Minibinder design against a Planococcaceae dUTPase

The target was a dUTPase from Planococcaceae, an enzyme that hydrolyses dUTP. The site lay along a helix and its adjoining loop, where a hydrophobic patch sat beside a pair of aspartates.

Target sequence: MNLDKLFEVQRGLDAEITKNHPVVFGENRLRKNILATLTEVAECANEFPEVFKFWSNKKNDKKKGLVELVDILHFLLSIGNEHEHGHGLIQVEELKKSSDIADCMIDMCFQISCIEFVKEAHTNSFIRFSELTHLLGFTWHEVEEAYLAKNKLNYQRQDTGY

Starting minibinder, 94 residues: SDVKDRIERLIRALALNLESSVERFRAKFGDSAPDVLRAVEAEARRIRKAAEAVENDDSEDPDSEEALERFKRRIEAAYAGWVASRNRLREAAS

Modelled complex:
Amino acid sequence: MNLDKLFEVQRGLDAEITKNHPVVFGENRLRKNILATLTEVAECANEFPEVFKFWSNKKNDKKKGLVELVDILHFLLSIGNEHEHGHGLIQVEELKKSSDIADCMIDMCFQISCIEFVKEAHTNSFIRFSELTHLLGFTWHEVEEAYLAKNKLNYQRQDTGY
Amino acid sequence: SDVKDRIERLIRALALNLESSVERFRAKFGDSAPDVLRAVEAEARRIRKAAEAVENDDSEDPDSEEALERFKRRIEAAYAGWVASRNRLREAAS
Repeated sequence: MNLDKLFEVQRGLDAEITKNHPVVFGENRLRKNILATLTEVAECANEFPEVFKFWSNKKNDKKKGLVELVDILHFLLSIGNEHEHGHGLIQVEELKKSSDIADCMIDMCFQISCIEFVKEAHTNSFIRFSELTHLLGFTWHEVEEAYLAKNKLNYQRQDTGY
Repeated sequence: SDVKDRIERLIRALALNLESSVERFRAKFGDSAPDVLRAVEAEARRIRKAAEAVENDDSEDPDSEEALERFKRRIEAAYAGWVASRNRLREAAS
């Protein structure tokens, strides 16, 4: 998985967001982006209730799950571009899969939580994200295509001046 | 100190995660990898002691550059040990 193209695409959107929403003095925007990333992991989990909701008969929703995966990816890319984590080429090799989707998601949350203080945690978050996409039954191509389509839409919303 | 407290809590959470992971590994695979489990348990204890060291740090200014750098080194070390332990468990489970 080569992330250089996606970091570049995300830079355009991030520049537009910062233009419209400048950093406020004293603001810890990295911490807010970390919270946003964790929020999207939880939203992704909610679309796969079969993984953890033993009390529910709800079925997984792969279409909505893909939307949430794209949102996770958006924030991970944004963190790297705006907070000087993961600059340059990131090569994320396909790794041996975890056998447990819930463990993968929990591990990823610990990685994301450490990003503020440990630079390597950002790279490792992408590794867990790649594993998660495969465990949930997506190819990287499907995730990449969905990201590019949504990034174009998000850029258009910033450009129209909400 | 907000940074001191957040770092201490993160380090402690990493230790708890390893302890929990050992219990889950035993439940699923028994004692199929006893050397790995002992190593991970030892690392969890080291990480827990690192959390205690941050908690009990008696710096008069825990927000000083020196204190914050000391806390950062603690979580960097704990994180590295946590990653290595997670990888050992994944390898042992395959």

All structures and binding effects here came from computation, not measurement.

The binder initially engaged through helices 1 and 3. Its Val3, Arg6, Ile7, Leu10 and Ile75 surrounded target Phe117, its Asn17 and Trp82 lay against target Phe110, and its Arg86 and Arg90 faced the target's acidic patch of Asp103 and Asp107. Each variant was built on the baseline, meaning the best design so far.

For the Y79L/R86F/E91P variant, predicted binding strength shrank greatly. No reliable pose emerged. Binder Tyr79 had hydrogen-bonded to target Gln111 and Asn124, and Arg86 had paired with both aspartates. Leucine and phenylalanine could supply neither interaction, and proline may have distorted the end of helix 3.

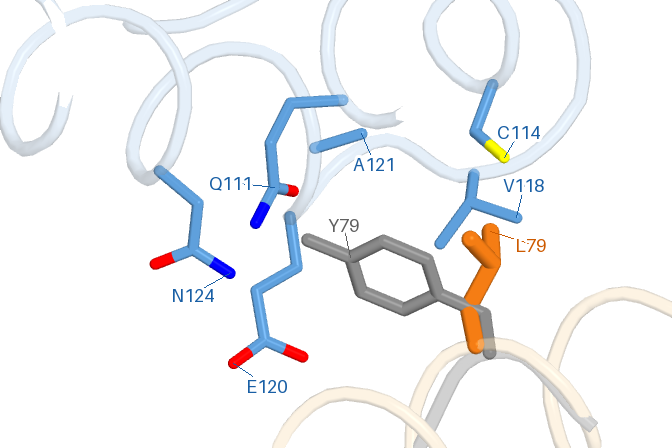
Y79L laid onto the baseline pose near target Gln111 and Asn124, with the old side chain gray, the new one orange and target residues blue. Only one of the repeated predictions is pictured each time, with dashes for its possible hydrogen bonds; the text goes by what most predictions agree on, which may be fewer bonds.

Introducing E76I/R86N/R90K gave much looser predicted binding. The binder could not be placed with confidence. Neutral asparagine could not keep Arg86's salt bridges, and lysine may have reached target Asp107 less well than Arg90 had. Binder Glu76 had only grazed the target.

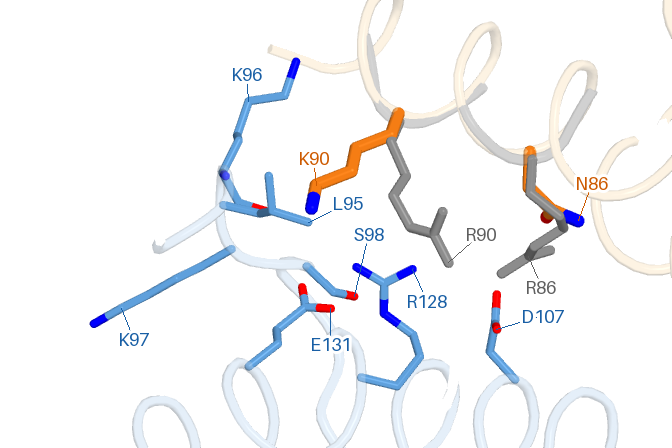
R90K and R86N laid onto the baseline pose near target Asp107 and Arg128.

In the R6H/L14F/K72R variant, modelled recognition of the target was poorer than in the baseline. Binder His6 still touched target Phe117 but lost arginine's salt bridge to Glu116. That may have outweighed the added contact between binder Phe14 and target Phe110. Position 72 stayed at the fringe.

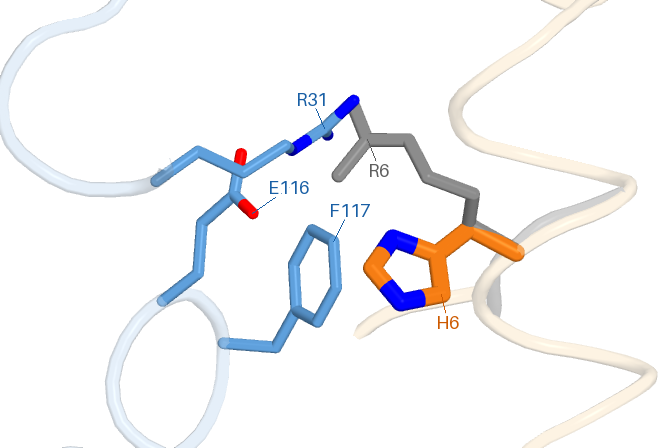
R6H beside target Arg31, Glu116 and Phe117.

After E52D/Y79N/R86K, the binder was predicted to hold the target far more tightly, and this became the baseline. Binder Asn79 kept the hydrogen bond to target Gln111 and the contact with Val118, but gave up tyrosine's other contacts. Binder Lys86 paired with target Asp107 alone, Glu76 settled against target Val118, and Asp52 in helix 2 stayed out of the interface. A smaller residue at 79 may have let helix 3 sit better, although no substitution was tested alone.

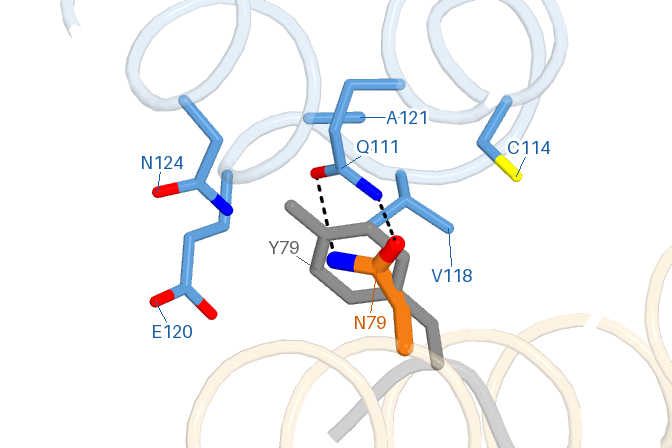
Y79N beside target Gln111, Val118 and Asn124.

Swapping in L14F/N17T/R90K left a much weaker predicted binder. No dependable complex was obtained. Binder Leu14 and Asn17 had both rested on target Phe110, and Arg90 had paired with target Asp107, so the substitutions may have disturbed the hydrophobic and acidic patches together.

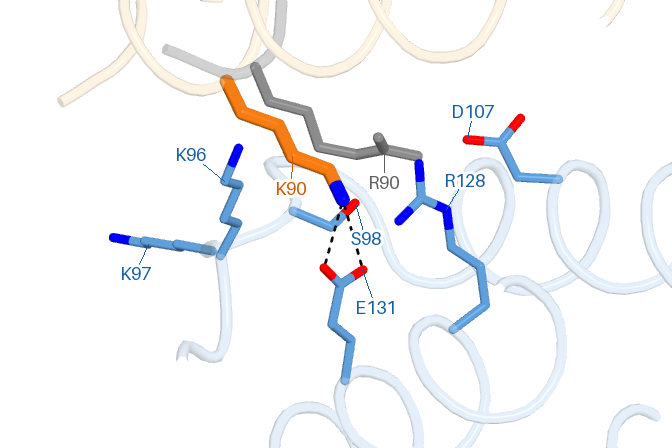
R90K beside target Asp107 and Arg128.

For the A13R/L14F/K86H variant, computed binding strength fell sharply. Binder Arg13 reached target Phe110, while Phe14 contacted target Cys114 instead of that ring. Histidine at 86, shorter than lysine and mostly uncharged, lost the salt bridge to target Asp107, a plausible part of the cost.

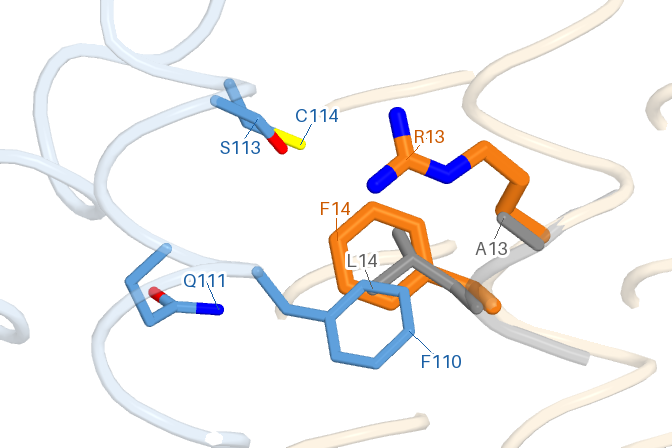
L14F and A13R beside target Phe110 and Cys114.

Introducing N17E/I47V/W82Y left predicted binding about steady, and the baseline was kept. Binder Tyr82 hydrogen-bonded to target Asp107 but lost tryptophan's contact with Gln111. Binder Glu17 brought a like charge near target Asp103, which also gained a salt bridge from Lys86. These effects may have cancelled, with binder Val47 outside the interface.

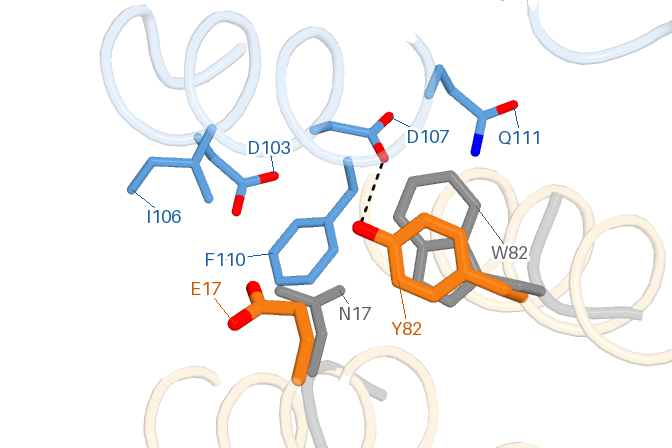
W82Y and N17E beside target Asp103, Asp107 and Phe110.

In the A13L/K72R/I75Q variant, predicted recognition was far poorer than in the baseline. The bound arrangement was uncertain. Binder Ala13 and Lys72 had been peripheral, whereas Ile75 had nestled against target Phe117 and Val118, a hydrophobic surface that probably suited polar glutamine poorly.

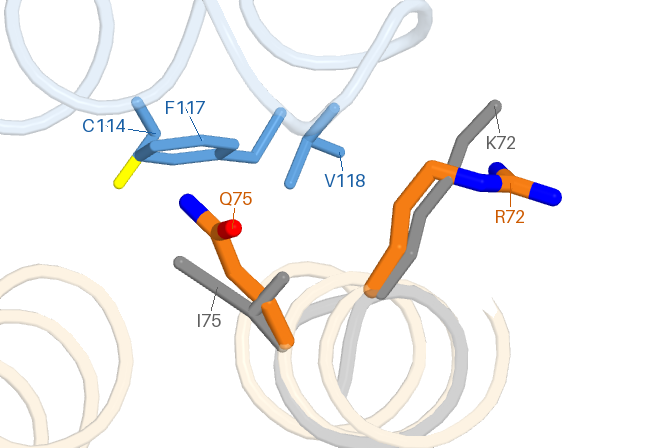
I75Q and K72R laid onto the baseline pose near target Phe117 and Val118.

After R6N/K28Q/E76D, the modelled hold on the target was much looser. Like histidine before it, binder Asn6 kept touching target Phe117 but lost the salt bridge to Glu116. The shorter Asp76 only brushed target Val118, and position 28 made no lasting contact. A new salt bridge from binder Arg90 to target Glu131 apparently did not compensate.

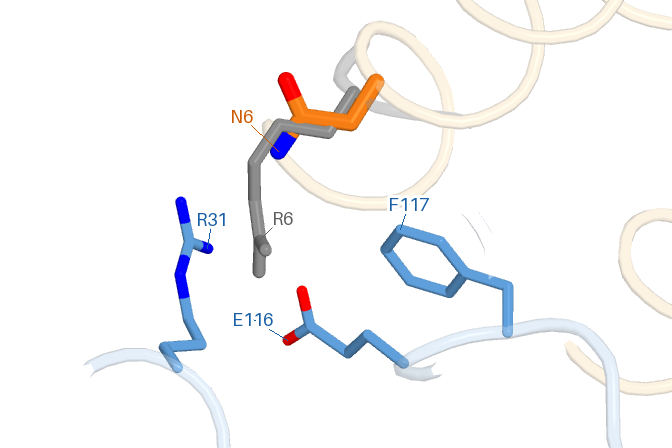
R6N beside target Arg31, Glu116 and Phe117.

Swapping in N17E/E76R/W82Y left a binder predicted to be about as good as the baseline, which stayed in place. Binder Arg76 formed a salt bridge with target Glu120, while Lys86 lost its own with Asp107, perhaps an even trade. Binder Tyr82 again hydrogen-bonded to target Asp107, and Glu17 again sat near target Asp103.

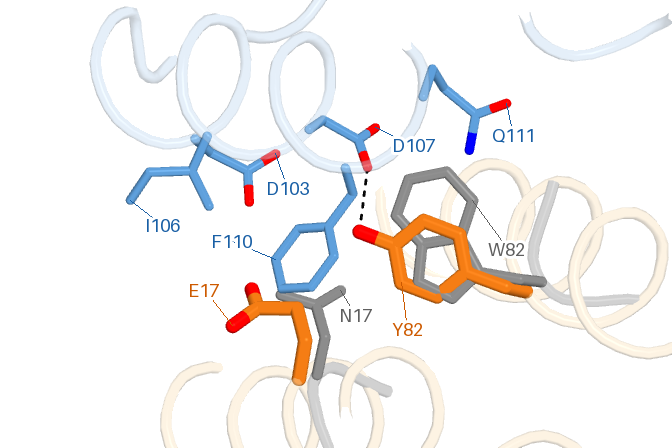
W82Y and N17E beside target Asp103, Asp107 and Phe110.

For the K72R/R74I/N79Y variant, predicted binding strength dropped steeply. The restored binder Tyr79 regained its broad packing and its hydrogen bond to target Asn124, while positions 72 and 74 had little or no target contact. More contacts thus did not ensure a better design. The result fitted a preference for asparagine at 79, though the other substitutions could have contributed.

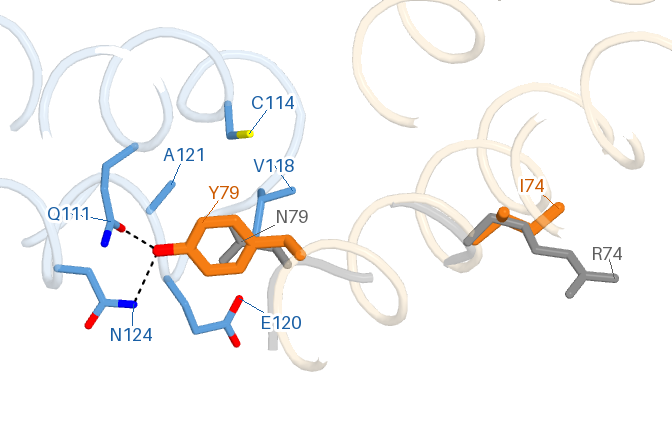
N79Y and R74I, with target Gln111, Val118 and Asn124.

Introducing L14H/K28R/K86R gave far looser computed binding. Binder Arg86 paired with both target aspartates, His14 stayed on target Phe110, and Arg28 found no stable partner. However, the binder shifted, separating its Leu10, Asn17 and Arg24 from target Ser113, Phe110 and Asp103, respectively. Those losses may have outweighed the extra salt bridge.

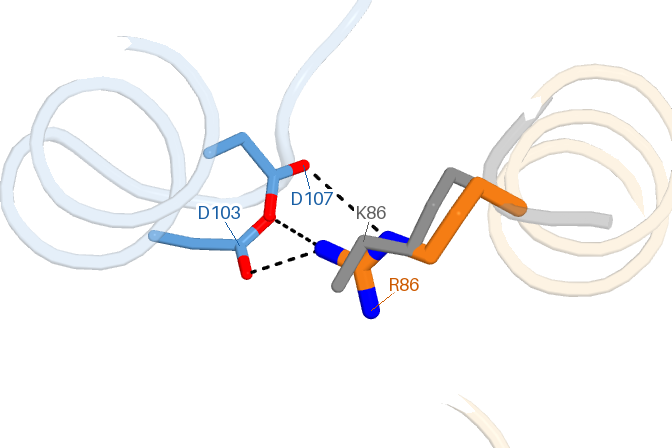
K86R beside target Asp103 and Asp107.

In the V3Q/N17Y/K28I variant, predicted recognition was poorer than in the baseline. Binder Tyr17 added a hydrogen bond to target Asp103 and contact with Ile106, but binder Trp82 parted from target Gln111. That loss, or placing polar Gln3 against target Phe117, may have been costly. Position 28 remained unengaged.

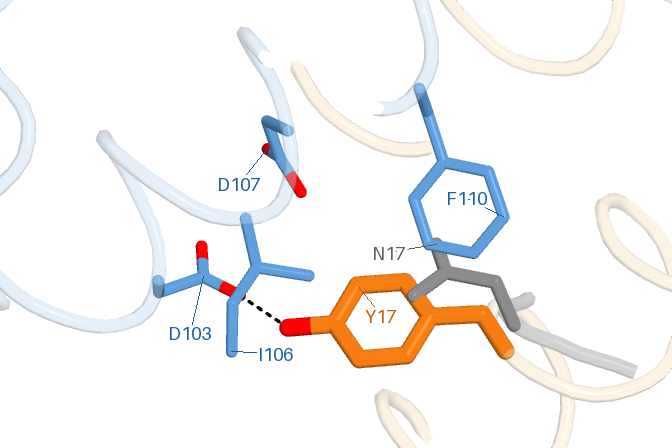
N17Y beside target Asp103, Ile106 and Phe110.

After N17H/K28E/S94E, the binder was expected to hold on more loosely. Its His17 kept the contact with target Phe110, its terminal Glu94 reached target Lys96, and its Glu28 made no consistent contact. These contacts did not explain the decline.

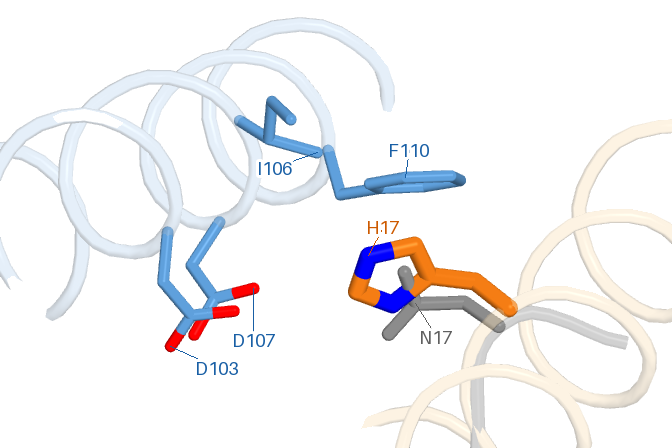
N17H beside target Asp103 and Phe110.

Swapping in F25Y/A51G/N87D left a stronger predicted binder, which became the baseline. Binder positions 25 and 51 lay outside the interface, and Asp87, like the asparagine before it, only skimmed target Arg128. A negative charge near that arginine may have helped, but the contacts gave no clear explanation.

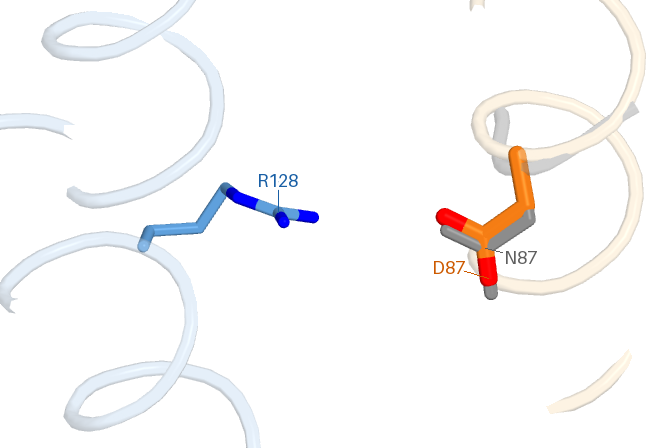
N87D beside target Arg128.

For the R74Y/W82F/E91D variant, modelled binding strength shrank greatly. Binder Trp82 had lain across target Asp107, Phe110 and Gln111, a surface that Phe82 hardly reached. Since tyrosine had been tolerated, the position may have needed a ring with more reach or a hydrogen-bond donor. Binder Tyr74 stayed off the target, and new salt bridges from binder Asp91 and Arg90 to target Lys96 and Glu131 did not rescue the variant.

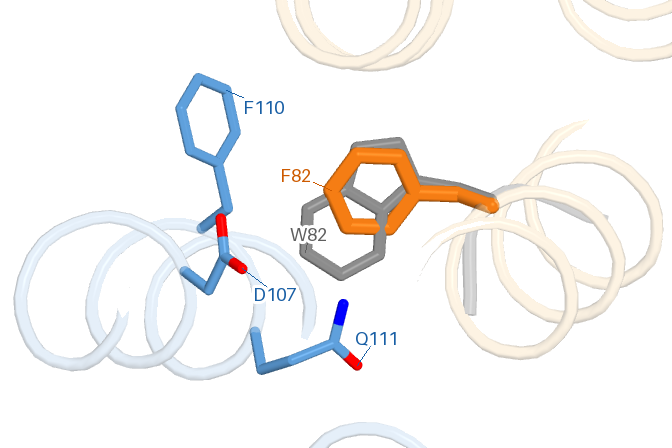
W82F beside target Asp107, Phe110 and Gln111.

Introducing I7L/R24Q/V83L gave much looser predicted binding. No trustworthy pose was found. Glutamine could not keep binder Arg24's salt bridge to target Asp103, and leucine at 7 may have fitted target Phe117 less well than isoleucine. Binder Val83 had made only glancing contact.

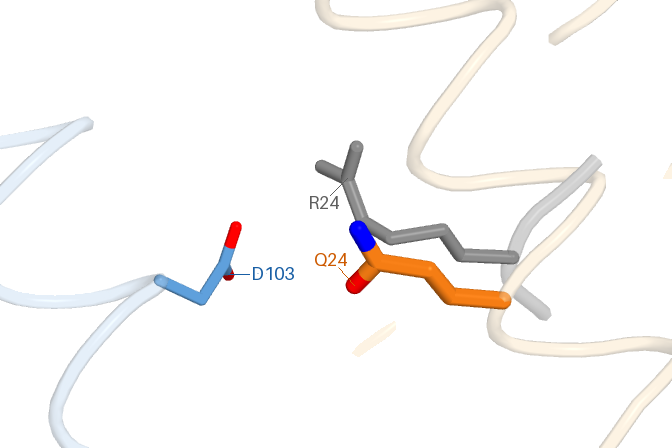
R24Q beside target Asp103.

The best design carried E52D/Y79N/R86K together with F25Y/A51G/N87D and was predicted to bind far better than the starting design.

Final sequence: SDVKDRIERLIRALALNLESSVERYRAKFGDSAPDVLRAVEAEARRIRKAGDAVENDDSEDPDSEEALERFKRRIEAANAGWVASKDRLREAAS

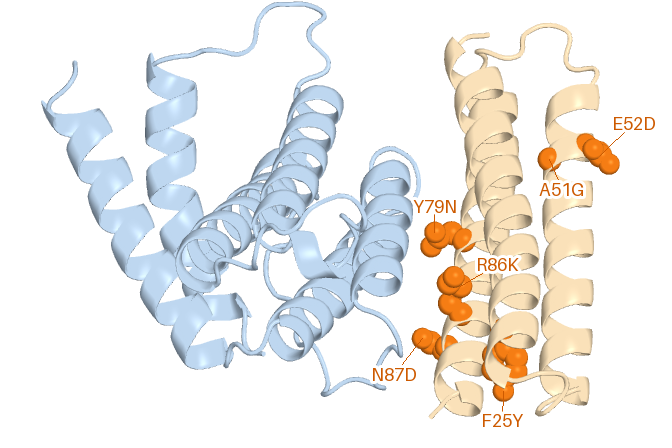
The final complex, with the target pale blue, the binder pale orange and side chains that differ from the start as orange spheres.

Overall, the predictions favored hydrophobic side chains at binder positions 3, 7, 10 and 75 around target Phe117, with binder Leu14 and Asn17 against target Phe110. They favored tryptophan at binder position 82, with tyrosine tolerated, and a compact asparagine at 79 bonding to target Gln111. Positive residues suited the target's acids: binder Arg6 paired with Glu116, Arg24 with Asp103, Lys86 and Arg90 with Asp107 and, in the final model, Lys28 with Asp100.

Because substitutions came in groups, the features to avoid were inferred. On the binder, the predictions went against removing the positive charge at 6, 24 or 86, putting polar residues at 3 or 75, replacing Leu14 with phenylalanine or histidine, and using phenylalanine at 82 or lysine at 90.